Scientist: The target is a Dabb family protein from Bacteroidota, and the site spans helices and neighbouring strands.

The target sequence is: MKRKQFIASMFIGAAAGSLLNSCVEPKNKSNHMDTSLSKDTIVHSVYFWLKEGITPEEEKDFLNFFAILGKIEGIKELKYGKPAPTTPRPVVDNSFSYLLLVTFHNMEEINVYETHPEHLAAIEKYKKYWTKVEVKDAILM

Our starting binder, a nanobody, is: QLQLVESGGGLVQAGGSMRLSCAASRNIARLFMGWHRQAPGKQRELVAKILAEWIKYADSVKGRFTISRDNTKNTVYLQMNSLKVEDTAVYYCAAHPIYSTDYYWGQGTQVTVSS

Folding the sequences together gives this model.
């Protein structure tokens, strides 16, 4: 009896969730224009080589750089990661320390981002941690 | 390669003013541009740096020096007011791309402040 009342409460929650999903579900599943892979998305790929002898404490502090960047208005999506352990080949350069991946809806957004005061301030604060940066910018087709 | 050419240095009396210019050979709109100086027997130090709306000054020059830029002329300026004898140095124009730690340097211009 008491377990059946908890199940009824779950069904009430599921029913409310189902109605809300029916009303708003088209936003996430039918709106291809807002996905990270949509046509015309600007993909800003930034590879960082950290200084030799960086300590675990310094590397943890460096990740705050990405956290600060992620708060900048006008970014579609921001992700970061380390080199994947893919098979070594002459065309594979996994010598970097971190990838920063930032996406934008259009060229105006990336141009605003590049000279944004918070972006420039973060670079000045954290640039002590890296010795090399490589950038690849692409527009998805 | 980016080339930087400084001008406007020379001899000036303490309390006086001087304006330095740095002409760049390429577009500077997305470069950190700045001025460094090296006094005899001292290490080279940042004086001022600018990109877009972001500006930084050394504490020793804040309120006396003003950095500015004209992207249409690929030129950065340093207006130096209320000059002191301790401002005597070789002043170098510097540039680096937003993410880069590699600097481009001018040849330097001598500023001498006499008492």
């Amino acid at each position: 009896m008491k377990r059946k009342q908890f199940i009824a409460s779950m069904f009430i929650g599921a029913a409310a969730g189902s109605l809300l999903n029916s009303c708003v579900e088209p936003k996430n599943k039918s709106n291809h224009m807002d996905t990270s892979l949509s046509k015309d998305t600007i993909v800003h790929s930034v590879y960082f080589w950290l200084k030799e002898g960086i300590t675990p404490e310094e590397e943890k502090d460096f990740l705050n750089f990405f956290a600060i960047l992620g708060k900048i208005e006008g970014i579609k999506e921001l992700k970061y990661g380390k080199p994947a352990p893919t098979t070594p080949r002459p065309v594979v350069d996994n010598s970097f320390s971190y990838l920063l991946l930032v996406t934008f809806h259009n060229m105006e957004e990336i141009n605003v981002y590049e000279t944004h005061p918070e972006h420039l301030a973060a670079i000045e604060k954290y640039k002590k941690y890296w010795t090399k940066v490589e950038v690849k910018d692409a527009i998805l087709m | 390669q980016l080339q930087l050419v400084e001008s406007g240095g020379g001899l000036v009396q303490a309390g006086g003013s001087m304006r330095l210019s740095c002409a760049a050979s390429r577009n500077i709109a997305r470069l950190f541009m700045g001025w460094h100086r090296q006094a005899p027997g001292k290490q080279r130090e940042l004086v001022a740096k600018i990109l877009a709306e972001w500006i930084k000054y050394a504490d020793s020059v804040k309120g006396r020096f003003t950095i500015s830029r004209d992207n249409t002329k690929n030129t950065v300026y340093l207006q130096m007011n209320s000059l002191k004898v301790e401002d005597t140095a070789v002043y170098y124009c510097a540039a680096h791309p937003i993410y880069s730690t590699d600097y481009y340097w001018g040849q330097g211009t001598q500023v001498t402040v006499s008492s």

Colleague: All structures and outcomes here are computed rather than measured. Numbering runs sequentially along each chain, without an antibody scheme.

Scientist: Call the best design so far the incumbent. If it acquires Arg30Gly, which way does binding move?

Colleague: Downward, the prediction says. Arg30, in the binder's CDR1 loop, forms a hydrogen bond to target Asn111 and a salt bridge with target Glu114. Glycine has no side chain to make either, which probably explains the loss.

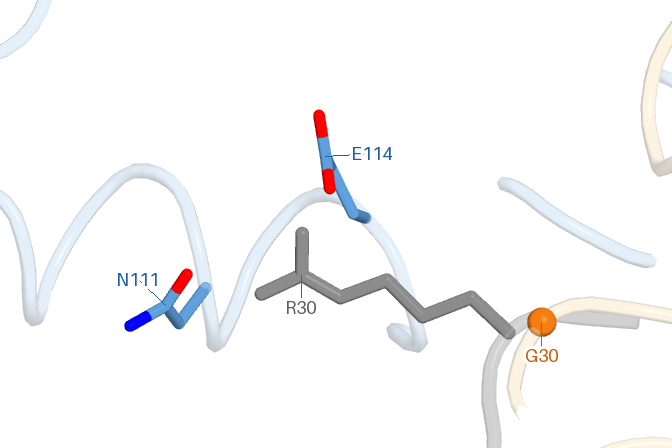
Arg30Gly is shown with the old side chain gray, the new residue orange, and target Asn111 and Glu114 blue. Only one of the repeated predictions is pictured each time, with dashes for its possible hydrogen bonds; the text goes by what most predictions agree on, which may be fewer bonds.

Scientist: How does Leu51Gln+Thr101Ile affect recognition of the target?

Colleague: Predicted recognition suffers. In CDR2, glutamine still rests against target Leu120, but puts a polar group beside a hydrophobic one. In CDR3, isoleucine replaces a hydrogen bond to target Thr131's backbone with packing on that residue. Either change could be responsible.

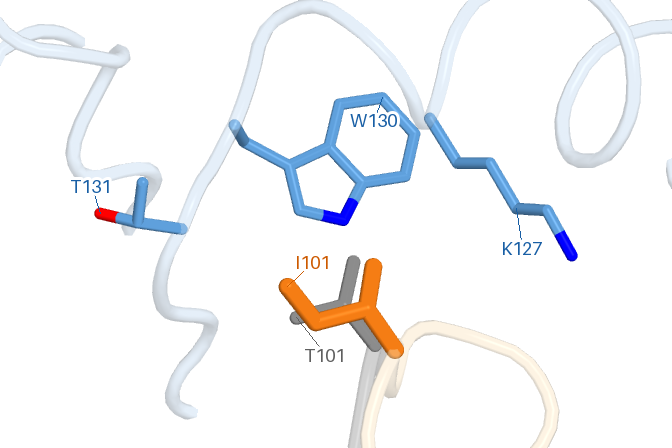
Thr101Ile is shown with target Lys127, Trp130 and Thr131.

Scientist: Does Leu51Val make it bind better?

Colleague: No, predicted binding is far worse. Leucine touches target Leu120, while the valine candidate cannot be placed reliably. Valine's branching near the backbone may suit the loop poorly, but there are no contacts to confirm that.

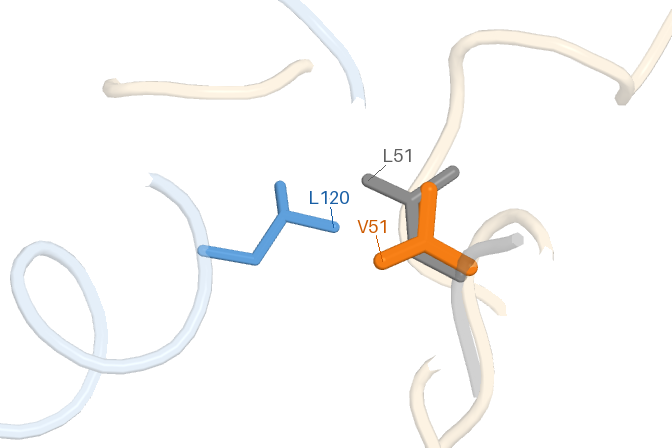
Leu51Val is shown beside target Leu120.

Scientist: Relative to the incumbent, is Leu51Trp tighter or looser?

Colleague: Far looser, as modelled, again without a dependable bound arrangement. The bulky indole may not fit where leucine meets target Leu120. The starting design remains the incumbent.

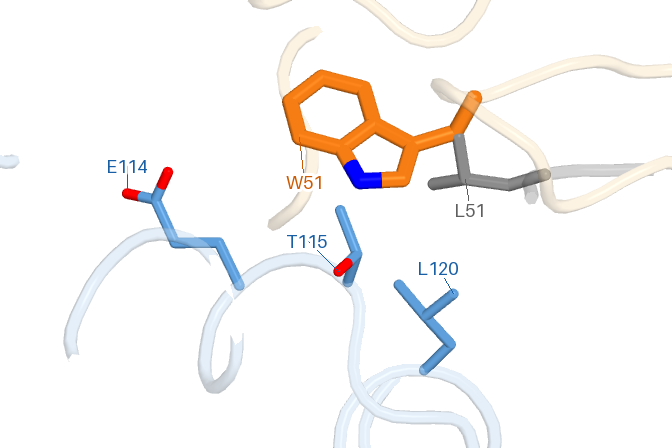
Leu51Trp is shown with target Glu114, Thr115 and Leu120.

Scientist: Does Tyr99Leu+Thr101Val bind more tightly than the incumbent?

Colleague: Yes, it is predicted to, and both changes carry forward. In CDR3, Leu99 keeps tyrosine's packing against target Val46, Phe48, Ile123 and Val133, and its backbone hydrogen bond to target Trp130. It adds packing on that tryptophan but loses target His119 and Val135. Val101 trades the hydrogen bond to target Thr131 for packing, and binder Arg30 loses its bond to target Asn111. Aliphatic side chains may suit this largely hydrophobic patch, though neither change can be credited alone.

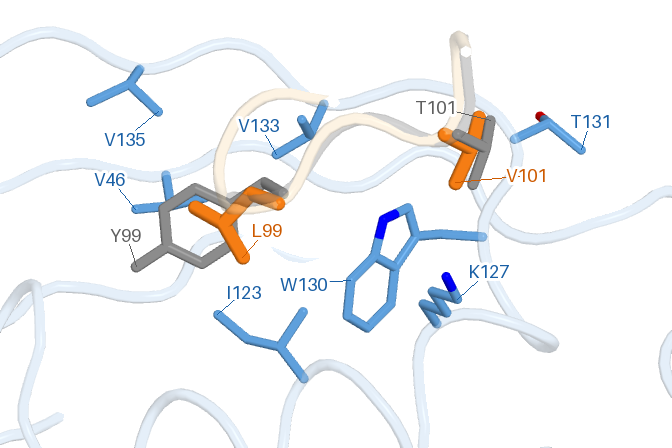
Tyr99Leu+Thr101Val is shown with target Val46, Ile123, Trp130, Thr131 and Val133.

Scientist: Is binding worse or better with Phe32Asn+Ala52Leu?

Colleague: Much worse in the prediction, with no trustworthy placement. Phe32 in CDR1 lies against target Leu120 and Glu124, and Ala52 in CDR2 just grazes target Thr115. Losing the aromatic surface, crowding position 52, or both could be the cause.

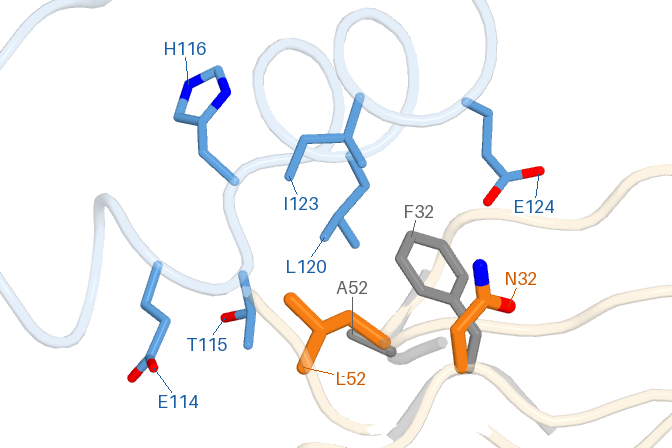
Phe32Asn+Ala52Leu is laid onto the earlier design's pose, with target Thr115, Leu120, Ile123 and Glu124.

Scientist: Suppose the incumbent acquires Leu51Tyr+Ala52Thr. Where does binding go?

Colleague: It is expected to fall. Tyr51 still meets target Leu120, and Thr52 settles against target Thr115. Binder Trp54 and Ile98 gain target Pro117 and Ile123 respectively, while binder Phe32 loses target Glu124. These mixed shifts don't clearly explain the decline.

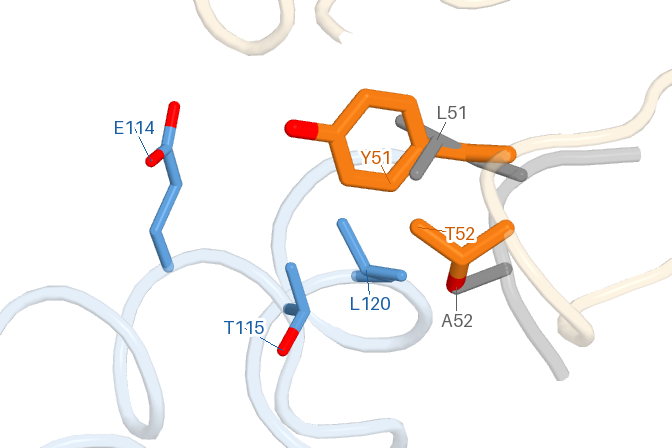
Leu51Tyr+Ala52Thr is shown with target Glu114, Thr115 and Leu120.

Scientist: What does Leu51Ala do to recognition?

Colleague: Predicted recognition improves, making this the incumbent. Alanine still reaches target Leu120. Binder Phe32 gains target Ile123 and binder Ala52 packs against target Thr115, although Leu99 loses its packing on target Trp130. A methyl group may let its neighbours settle closer. Valine is also smaller than leucine, however, so shape presumably matters as well as size.

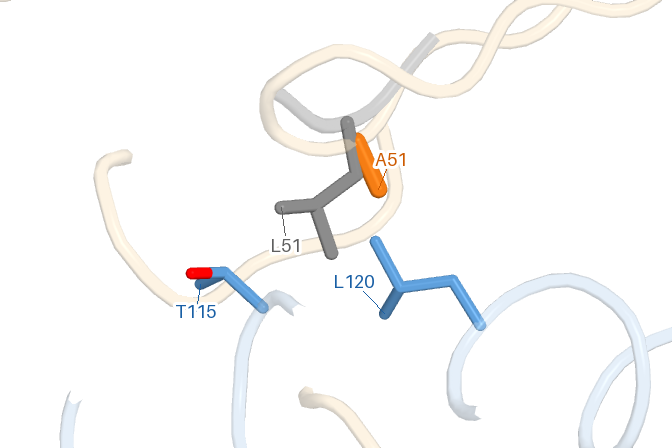
Leu51Ala is shown with target Thr115 and Leu120.

Scientist: Does Arg30Gly+Trp54Tyr improve binding?

Colleague: No, computed binding drops sharply. Glycine gives up the salt bridge to target Glu114 and packing on target Thr115. In CDR2, Tyr54 keeps tryptophan's contacts with target Leu120, Ala121 and Glu124. Binder Phe32 loses target Ile123, and binder Leu99 exchanges packing on target Val46 for Trp130. The earlier Arg30Gly candidate suggests that losing arginine is part of the cost.

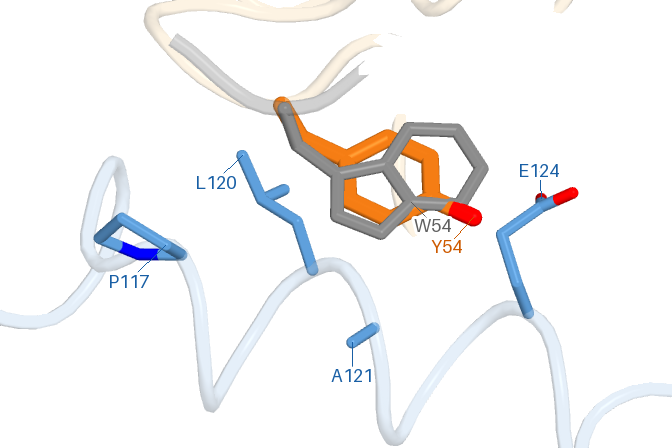
Trp54Tyr is shown with target Pro117, Leu120, Ala121 and Glu124.

Scientist: Is Arg30Ser tighter or looser than the incumbent?

Colleague: Looser, by prediction. Arginine's contacts with target Glu114 and Thr115 disappear, and nothing lasting replaces them. Serine can form hydrogen bonds, but is uncharged and probably too short here.

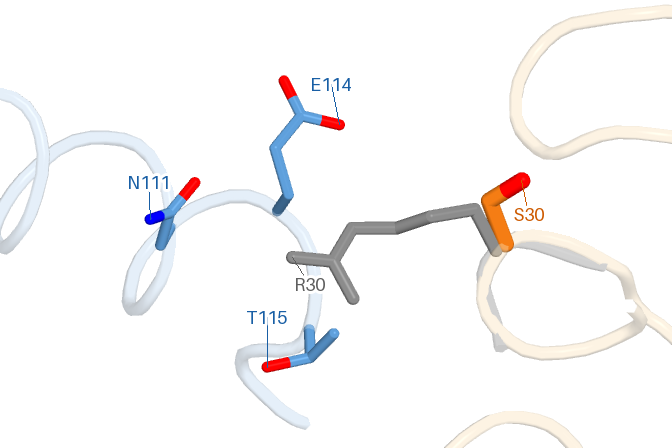
Arg30Ser is shown with target Asn111, Glu114 and Thr115.

Scientist: Does Trp54Tyr alone bind more tightly?

Colleague: No, less tightly in the model. Both rings touch target Leu120, Ala121 and Glu124, so the contacts don't explain it. Tryptophan's broader face may cover this helical surface more fully.

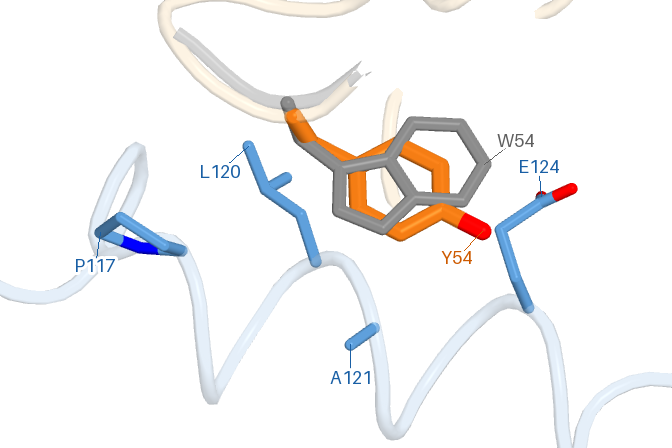
Trp54Tyr is shown beside target Pro117, Leu120, Ala121 and Glu124.

Scientist: Is binding worse or better with Val101Glu?

Colleague: Far worse, as predicted, and the candidate finds no convincing position on the target. Valine lies against target Trp130 and Thr131. A carboxylate there may have to shed water without adequate compensation.

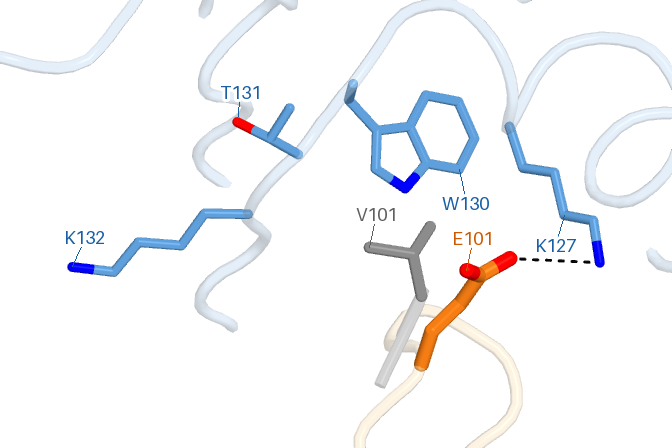
Val101Glu is shown with target Lys127, Trp130, Thr131 and Lys132.

Scientist: If we add Ala29Asn+Arg30Thr, which way does binding move?

Colleague: Downward, in the model. Binder position 29 only brushes target Thr115 with either side chain. Thr30 hardly reaches target Glu114, losing the salt bridge and the packing on target Thr115. That fits the other arginine replacements, though Asn29 may contribute.

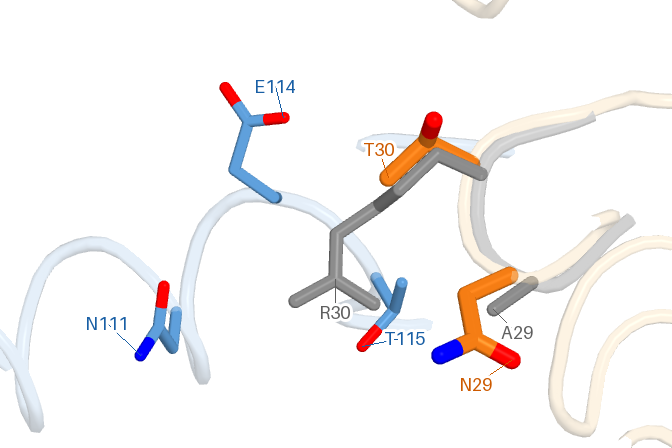
Ala29Asn+Arg30Thr is shown with target Asn111, Glu114 and Thr115.

Scientist: How does Pro97Tyr affect recognition?

Colleague: Predicted recognition improves, and the change is kept. Neither residue at this CDR3 position makes sustained contact with the target. However, binder Arg30 regains its hydrogen bond to target Asn111 and adds packing on target Glu114. The benefit seems indirect, perhaps from releasing proline's constraint on the backbone.

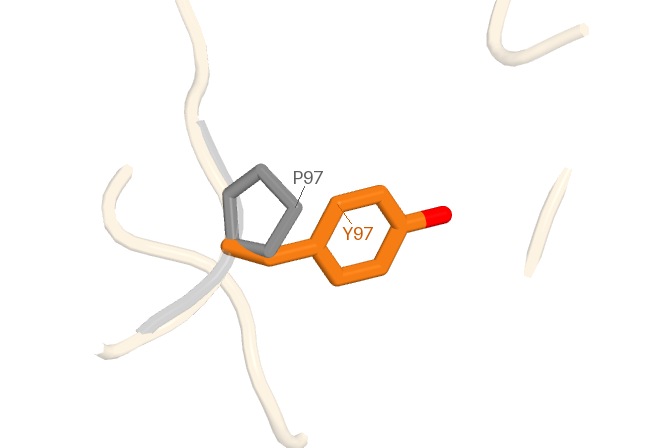
Pro97Tyr is shown with no target residue close enough to draw.

Scientist: Does Leu99His+Tyr103Leu make it bind better?

Colleague: No, modelled binding is much weaker. His99 hydrogen-bonds to target His119 and retains target Ile123, Val133 and the backbone bond to Trp130, but loses target Val46 and Phe48. Leu103, also in CDR3, forfeits tyrosine's hydrogen bond to target Lys127, and binder His96 stops packing against that lysine. Either set of losses could outweigh the new bond.

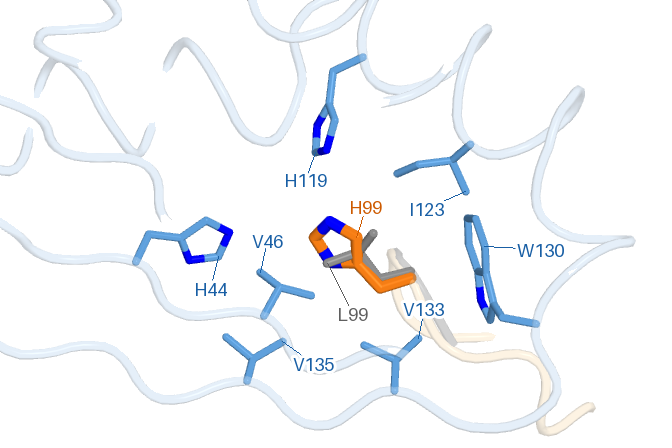
Leu99His is shown with target Val46, His119, Ile123, Trp130 and Val133.

Scientist: Which design comes out best overall?

Colleague: The one carrying Leu51Ala+Pro97Tyr+Tyr99Leu+Thr101Val. It is predicted to bind far better than the start, with a confidently modelled interface.

Its sequence is: QLQLVESGGGLVQAGGSMRLSCAASRNIARLFMGWHRQAPGKQRELVAKIAAEWIKYADSVKGRFTISRDNTKNTVYLQMNSLKVEDTAVYYCAAHYILSVDYYWGQGTQVTVSS

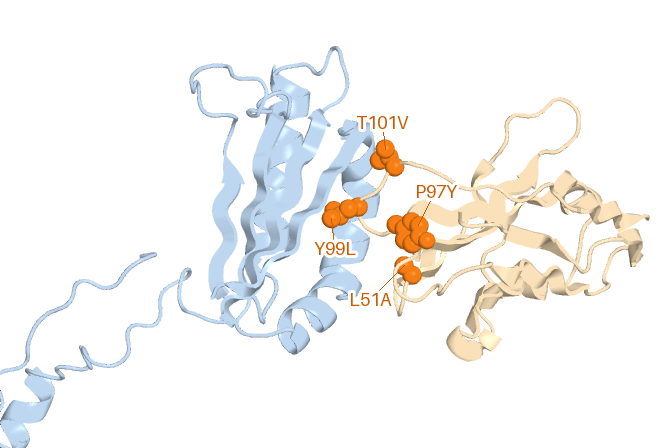
The final complex shows the target in pale blue and the binder in pale orange, with side chains that differ from the start as orange spheres.

Scientist: So what does this target want from a binder?

Colleague: The predictions favor a hydrophobic centre with polar contacts around it. Binder Phe32, Ala51, Trp54 and Ile98 gather around target Leu120, with alanine preferred at 51 and tryptophan over tyrosine at 54. Binder Leu99 and Val101, favored as a pair, cover target Val46, Phe48, Ile123, Trp130, Thr131 and Val133. Tyrosine is preferred to proline at binder position 97, apparently indirectly.

Among polar contacts, they favor the long, positive Arg30 facing target Glu114. Binder Lys49 and His96 also engage target Glu124, and binder Tyr103 bonds to target Lys127, though no candidate isolates their value.

They argue against short, neutral residues at binder position 30, valine or tryptophan at 51, and glutamate at 101. Paired changes also suggest caution with glutamine or tyrosine at 51, larger residues at 52, asparagine at 32, histidine at 99 and leucine at 103.